Scientist: The target is a DUF427 domain-containing protein, possibly just one domain of it, and the binder is a nanobody.

The target sequence is: MKAIWNNQIVAESANTIIIENNHYFPPESINPTYFKDSDTTSTCHWKGTANYKTIVVDGVANEDAAWYYANPSALAKGIAGYYAFWKGVKIES

The starting nanobody is: QLQLVESGGGLVQAGGSMRLSCAASRNVADNIMGWHRQAPGKQRELVAKIVYPLTDYADSVKGRFTISRDNTKNTVYLQMNSLKVEDTAVYYCAAEDIYTGEIYWGQGTQVTVSS

Folding the sequences together gives this model.
Amino acid sequence: MKAIWNNQIVAESANTIIIENNHYFPPESINPTYFKDSDTTSTCHWKGTANYKTIVVDGVANEDAAWYYANPSALAKGIAGYYAFWKGVKIES
Amino acid sequence: QLQLVESGGGLVQAGGSMRLSCAASRNVADNIMGWHRQAPGKQRELVAKIVYPLTDYADSVKGRFTISRDNTKNTVYLQMNSLKVEDTAVYYCAAEDIYTGEIYWGQGTQVTVSS
């Protein structure tokens, strides 16, 4: 699986986990040079608190386009630190 | 609403195995499915949960119990191996809606482990 923003691969893995129709990419599969910290959080009632990252490729920013659970619930511990994408980030095999 | 019916309980010797089943009245793909148990004089406790492919187990059953579901049926299973007398309890199936958090309970099935 590949995550693509502005024609660049920002994450790539054969070992994604699909939860609620979202591909969760292992933390080692991202290119960290494209990711910027964000203060945005959200809460899922069963996974816990999600943190967000902004994706920037060649100066083109997609604010809060990636989320991850740093400290998920016990049930969701298998995706701790995994990244999922939205807001027009393309997911393809 | 969602109805849950447990089956497969009964009497078993310590060290033995047993498989519990939970039949749901409709599709439960959008539910966290779980097994809880209540021993006499104790509070109900979590045994296992599943929302595929994620699972969680109580420390007391880890490595001995396996939660699973049949993708072609609305059925969730609890495979219980290496049973101990302290596993004696009423076992309840639960379904939690992943969007609303609403929880539905079965009526329970008795598991008795004799030495």
């Amino acid at each position: 699986m590949k995550a693509i923003w502005n024609n660049q691969i920002v994450a790539e893995s054969a070992n994604t986990i699909i939860i609620e129709n979202n591909h969760y990419f292992p933390p080692e599969s991202i290119n960290p040079t494209y990711f910027k910290d964000s203060d945005t959080t959200s809460t899922c009632h069963w996974k816990g608190t999600a943190n967000y990252k902004t994706i920037v490729v060649d100066g083109v920013a997609n604010e809060d386009a990636a989320w991850y659970y740093a400290n998920p619930s016990a049930l969701a511990k298998g995706i701790a630190g995994y990244y999922a994408f939205w807001k027009g980030v393309k997911i393809e095999s | 609403q969602l109805q849950l019916v447990e089956s497969g309980g009964g009497l078993v010797q310590a060290g033995g195995s047993m498989r519990l089943s939970c039949a749901a009245s409709r599709n439960v793909a959008d539910n966290i499915m779980g097994w809880h148990r209540q021993a006499p004089g104790k509070q109900r406790e979590l045994v296992a949960k599943i929302v595929y492919p994620l699972t969680d187990y109580a420390d007391s059953v880890k490595g001995r119990f396996t939660i699973s579901r049949d993708n072609t049926k609305n059925t969730v299973y609890l495979q219980m191996n290496s049973l101990k007398v302290e596993d004696t309890a009423v076992y309840y199936c639960a379904a939690e809606d992943i969007y609303t958090g609403e929880i539905y309970w079965g009526q329970g099935t008795q598991v008795t482990v004799s030495s």

Where on the target does it sit?

Colleague: The site combines the target's strand residues I17, I18 and I19 with its loop residues E20, H45, W46 and A74 through I79. Numbering runs sequentially along each chain, with no antibody scheme. All structures and binding outcomes here are computed predictions, not measurements.

Scientist: What does P53V, in the binder's CDR2, do?

Colleague: Predicted affinity increases over the starting design. Proline rests against target I17, whereas valine only grazes it, but the neighboring binder residue Y52 gains packing against target I19 and E20. Removing proline's backbone constraint may let the loop settle that tyrosine onto the target. This mutant becomes the reference, the design that changes are made on and compared with until a better one replaces it.

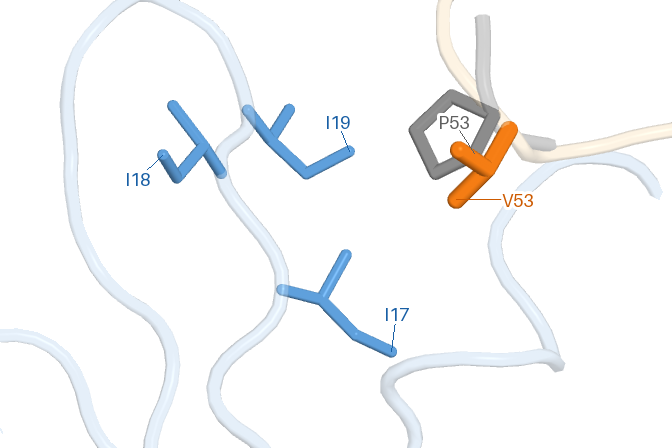
P53V is shown near target I17, I18 and I19, with the old side chain gray, the new one orange and target residues blue. Only one of the repeated predictions is pictured each time, with dashes for its possible hydrogen bonds; some don't hold up in repeat predictions, and the text doesn't count them.

Scientist: How about Y52I, next door?

Colleague: Predicted binding is much weaker. The tyrosine lies against target I19, E20 and W46, while isoleucine merely brushes target I18. A shorter, branched side chain probably cannot cover the same surface, however hydrophobic it is. The reference keeps Y52.

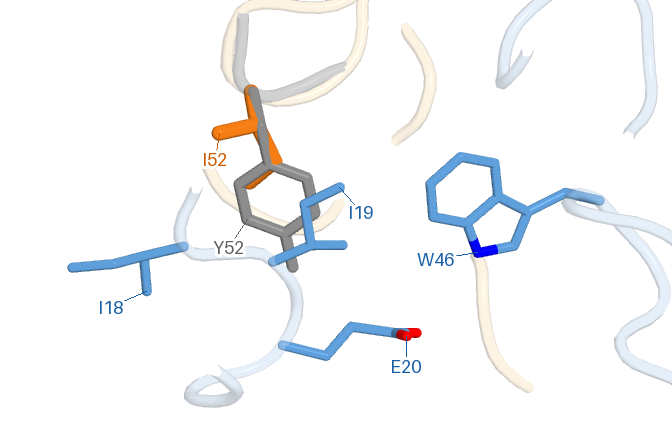
Y52I is shown with target I18, I19, E20 and W46.

Scientist: What happens with I98V in CDR3?

Colleague: That change is predicted to be beneficial. Valine keeps isoleucine's packing against target E20 and W46, though the backbone hydrogen bond to target H45 goes. Meanwhile, binder Y99 gains contact with target E20, so trimming one carbon may let the loop fit more comfortably. The reference now carries P53V/I98V.

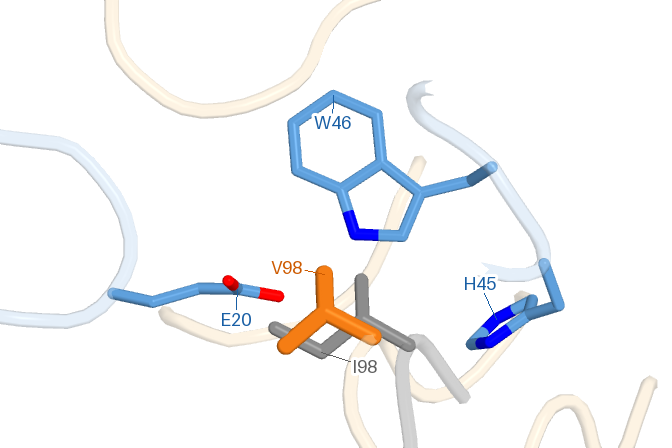
I98V is shown with target E20, H45 and W46.

Scientist: And L54H, back in CDR2?

Colleague: It is predicted to destabilize the complex severely. Leucine nestles among target I19, W46, L75 and G78, a largely nonpolar patch. With histidine, the binder cannot be placed reliably, so there are no new contacts to interpret. A flat, polar ring plausibly suits this patch poorly.

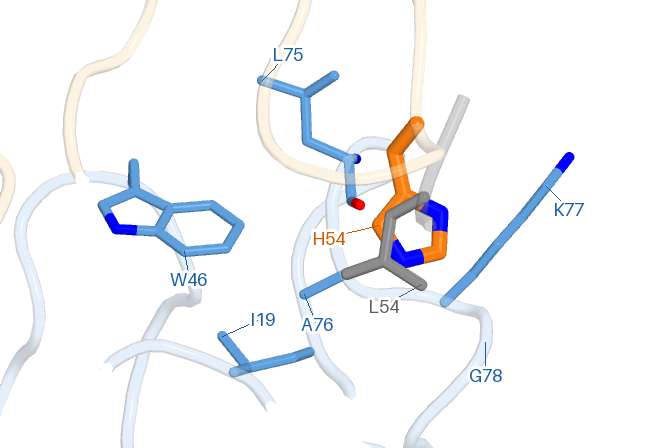
L54H is shown among target I19, W46, L75, A76, K77 and G78.

Scientist: What about L54G?

Colleague: Predicted affinity decreases sharply. Of leucine's contacts with target I19, W46, L75 and G78, glycine retains only a faint touch on L75. Removing the side chain probably leaves that patch unfilled, and may also loosen the loop. Leucine stays.

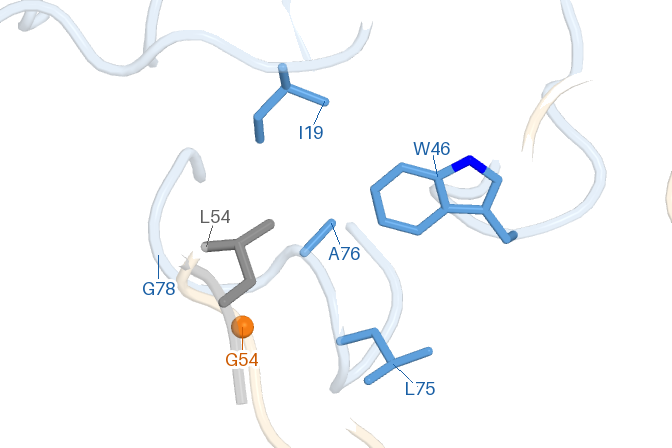
L54G is shown with target I19, W46, L75, A76 and G78.

Scientist: How does the CDR2 mutant D56Y fare?

Colleague: It is predicted to be neutral. Aspartate and tyrosine both lean on target A74 and L75. Since a small acid and a large aromatic serve about equally, this contact seems to depend little on charge or size. The reference keeps D56.

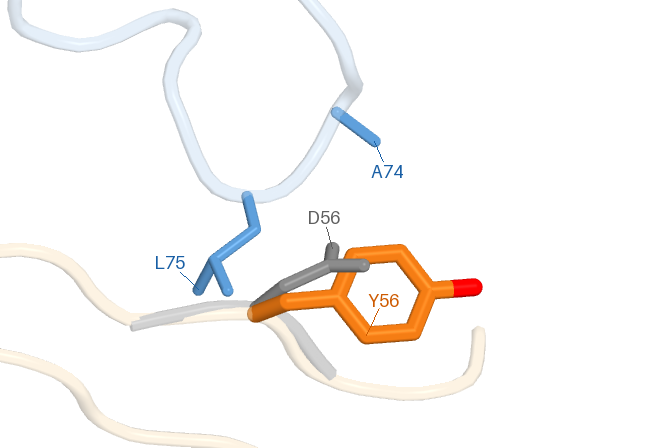
D56Y is shown beside target A74 and L75.

Scientist: What does N31Y do in CDR1?

Colleague: Predicted binding is essentially unchanged. Neither asparagine nor tyrosine makes a consistent contact with the target, so the added ring apparently has nothing to engage. The change is not carried forward.

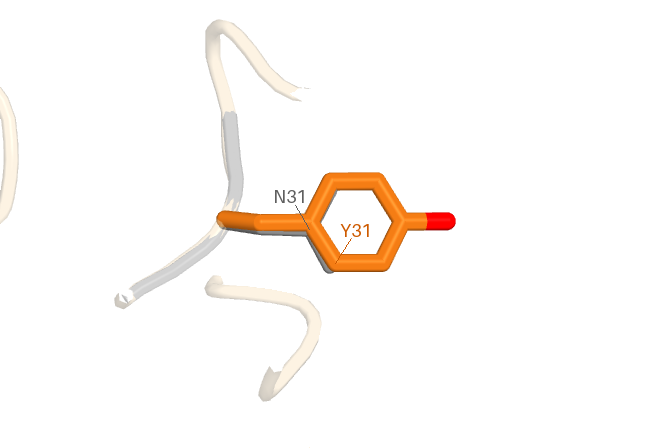
N31Y is shown with no target residue close enough to be drawn.

Scientist: And its neighbor, with I32Y?

Colleague: That is predicted to be strongly deleterious. Isoleucine sits against target W46 and L75, a natural pairing of hydrophobic side chains. The tyrosine mutant yields no dependable binding arrangement. Its longer, rigid side chain may crowd those residues, though that is only an inference. Isoleucine remains.

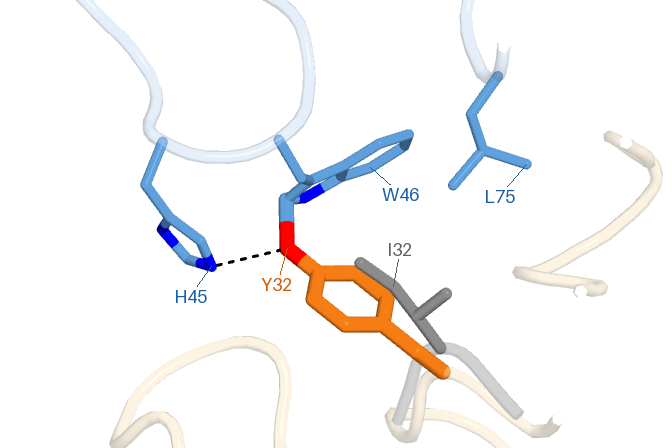
I32Y is shown with target H45, W46 and L75.

Scientist: What comes of G101K in CDR3?

Colleague: Predicted affinity stays about the same. Glycine only skims target H45, and lysine packs against it. The cost of restraining a long, flexible side chain may offset the extra contact, a reminder that touching more of the target need not help. The reference keeps glycine.

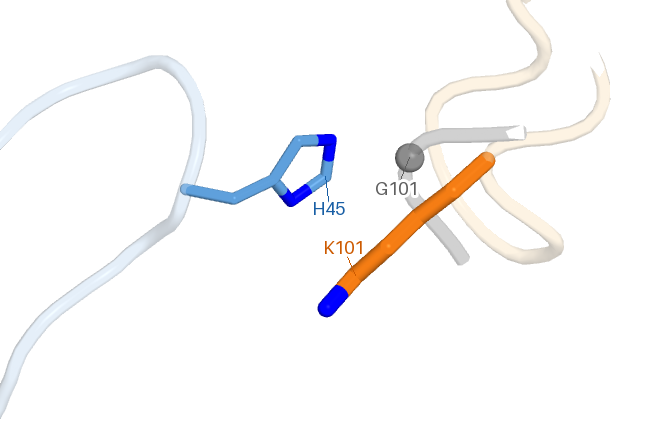
G101K is shown next to target H45.

Scientist: Returning to CDR2, what about Y52V?

Colleague: There is a large decrease in predicted affinity. Tyrosine's packing against target I19 and E20 gives way to glancing contacts with I18 and I19. Binder L54 also loses its packing against target I19, which suggests that the aromatic ring helps position the surrounding loop.

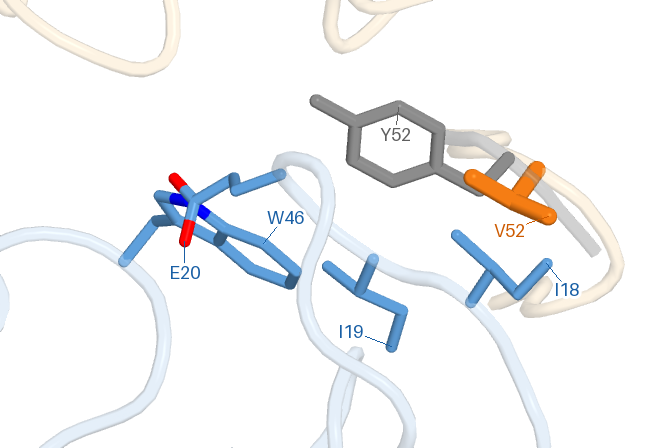
Y52V is shown with target I18, I19, E20 and W46.

Scientist: And Y52D?

Colleague: Predicted binding is far weaker here too. Aspartate still meets target I19 and trades tyrosine's packing on target E20 for a hydrogen bond to that residue's backbone. Binder Y99 loses its contact with E20. The new bond apparently cannot replace the ring's broad surface, and placing an acid beside a glutamate may add a penalty. Tyrosine stays.

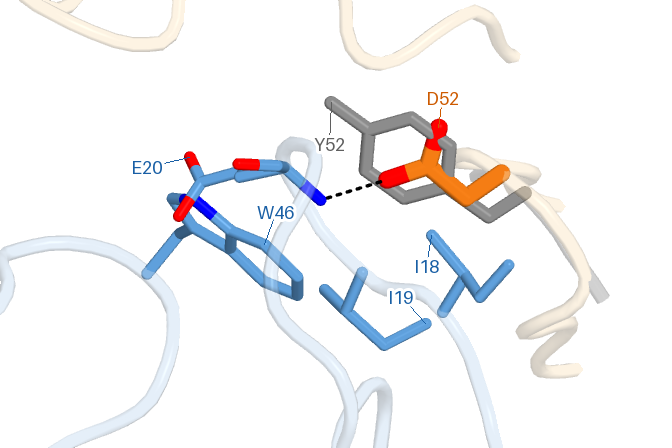
Y52D is shown near target I18, I19, E20 and W46.

Scientist: What does I32W give in CDR1?

Colleague: It is predicted to destabilize the complex greatly. Where isoleucine fits against target W46 and L75, tryptophan leaves the binder without a trustworthy placement. Together with the tyrosine result, this suggests room for a compact aliphatic group but too little for a bulky aromatic. The reference is unchanged.

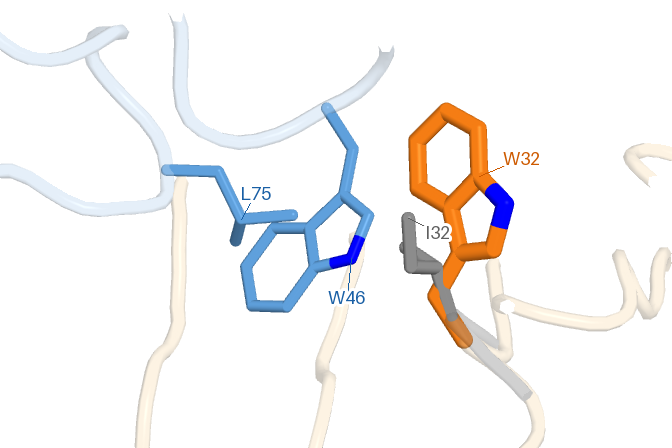
I32W is shown with target W46 and L75.

Scientist: How about V98T in CDR3?

Colleague: Predicted affinity decreases steeply. Threonine keeps valine's contact with target W46, and forms a hydrogen bond to target E20 in place of packing against it. The two side chains have similar shapes, with a hydroxyl replacing a methyl, so polarity is the likely cause. The hydrogen bond may not repay the cost of stripping water from that hydroxyl. Valine is retained.

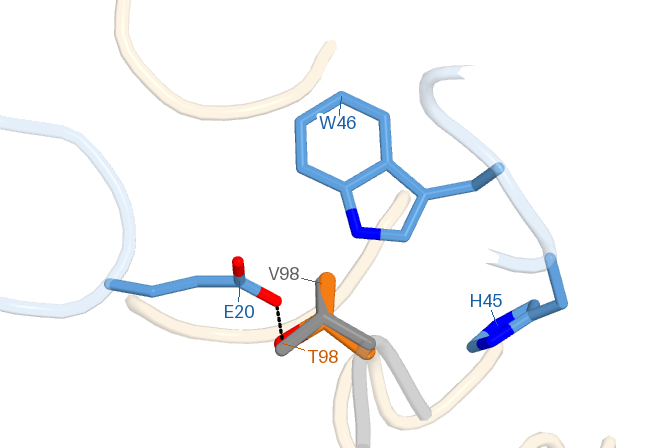
V98T is shown with target E20, H45 and W46.

Scientist: What happens with L54I in CDR2?

Colleague: The change is predicted to be highly deleterious. Leucine reaches target I19, W46, L75 and G78, but the isoleucine mutant has no reliable position on the target, so contacts cannot explain the loss. Because the two are isomers, shape probably matters: isoleucine branches nearer the backbone and may not fit the same space. The reference keeps leucine.

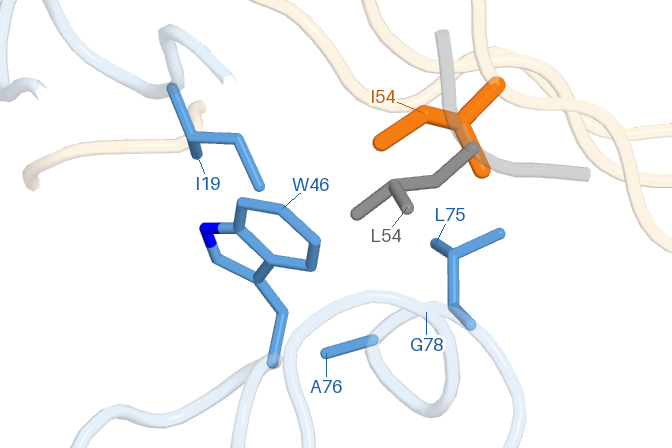
L54I is shown among target I19, W46, L75, A76 and G78.

Scientist: And V51A, in the same loop?

Colleague: Predicted binding is stronger. Valine contacts target W46 and L75, while alanine keeps only W46. Losing a contact does not itself explain the gain, but a smaller side chain might ease crowding and let its neighbors settle. The reference becomes V51A/P53V/I98V.

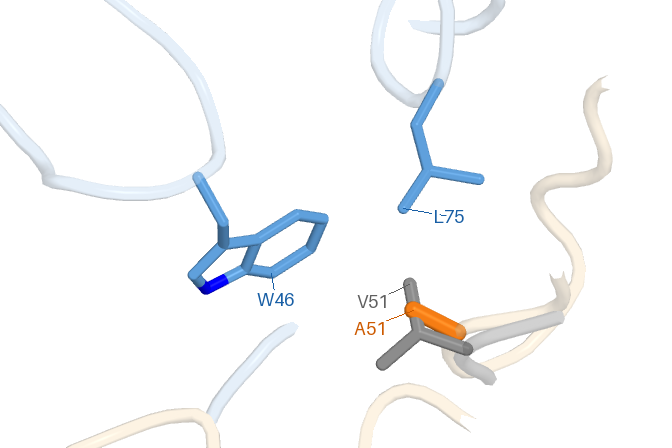
V51A is shown beside target W46 and L75.

Scientist: What does Y52W do on that reference?

Colleague: Predicted affinity decreases, though less drastically than with the other replacements at this position. Like tyrosine, tryptophan covers target I19, E20 and W46. Elsewhere, binder A51 gains contact with target L75 and binder V98 gains a backbone hydrogen bond to target H45, but binder V98 and Y99 both lose their packing on target E20. An aromatic ring seems to preserve the local fit, while the larger one may displace CDR3. Tyrosine is kept.

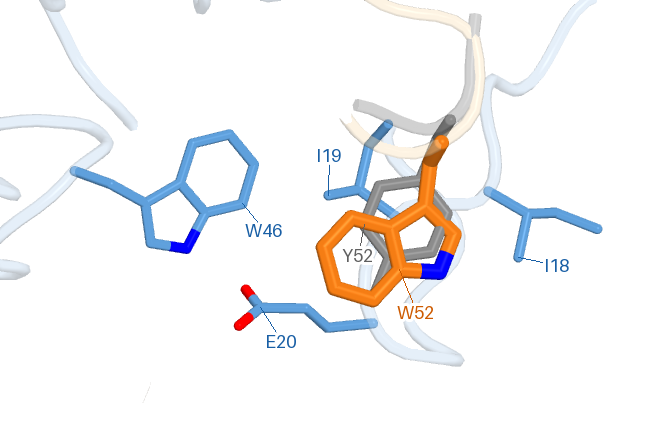
Y52W is shown with target I18, I19, E20 and W46.

Scientist: What about L54A?

Colleague: Predicted binding is much weaker. In this reference, leucine spans target I19, W46, L75, A76 and G78, whereas alanine reaches only L75. Binder A51 picks up target L75, and binder D56 loses target A74. A methyl group is probably too small to bridge the strand and loops as leucine does, so the change is dropped.

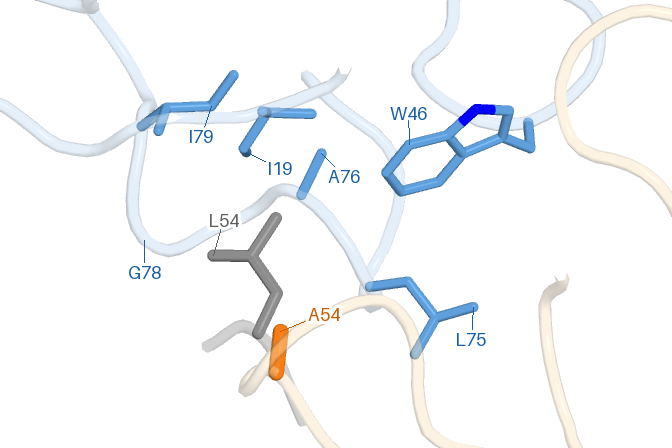
L54A is shown with target I19, W46, L75, A76, G78 and I79.

Scientist: Which design comes out best overall?

Colleague: It is V51A/P53V/I98V, with much stronger predicted binding than the start and a confidently modelled interface.

Its sequence is: QLQLVESGGGLVQAGGSMRLSCAASRNVADNIMGWHRQAPGKQRELVAKIAYVLTDYADSVKGRFTISRDNTKNTVYLQMNSLKVEDTAVYYCAAEDVYTGEIYWGQGTQVTVSS

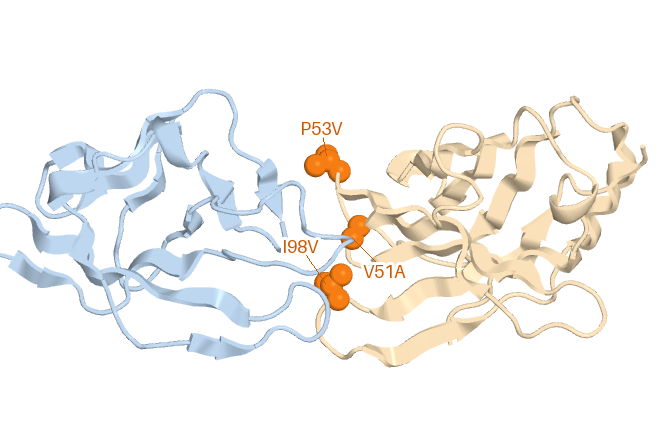
The whole final complex is shown with the target pale blue, the binder pale orange and the side chains changed by V51A/P53V/I98V as orange spheres.

Scientist: So what does this target want from a binder?

Colleague: The predictions favor closely fitted, mostly nonpolar packing around target I19, W46 and L75, extending onto E20. On the binder, that means leucine at 54, an aromatic at 52 with tyrosine preferred, and a compact hydrophobic side chain such as isoleucine at 32. They also favor small nonpolar residues beside target W46, alanine at binder position 51 and valine at 98, and valine over proline at 53.

Around this core, binder K49 and D56 rest on target L75, binder Y99 meets target E20, and binder E96 hydrogen bonds to target H45. Binder framework residue K62 lies near the like-charged target K77, with untested effect. The changes tried at binder positions 31, 56 and 101 make little predicted difference.

The predictions argue against bulky aromatics at binder position 32, shorter nonaromatic residues at 52, and shrinking or reshaping the leucine at 54. They also disfavor trading packing at 52 or 98 for a polar group, even one that hydrogen bonds to target E20.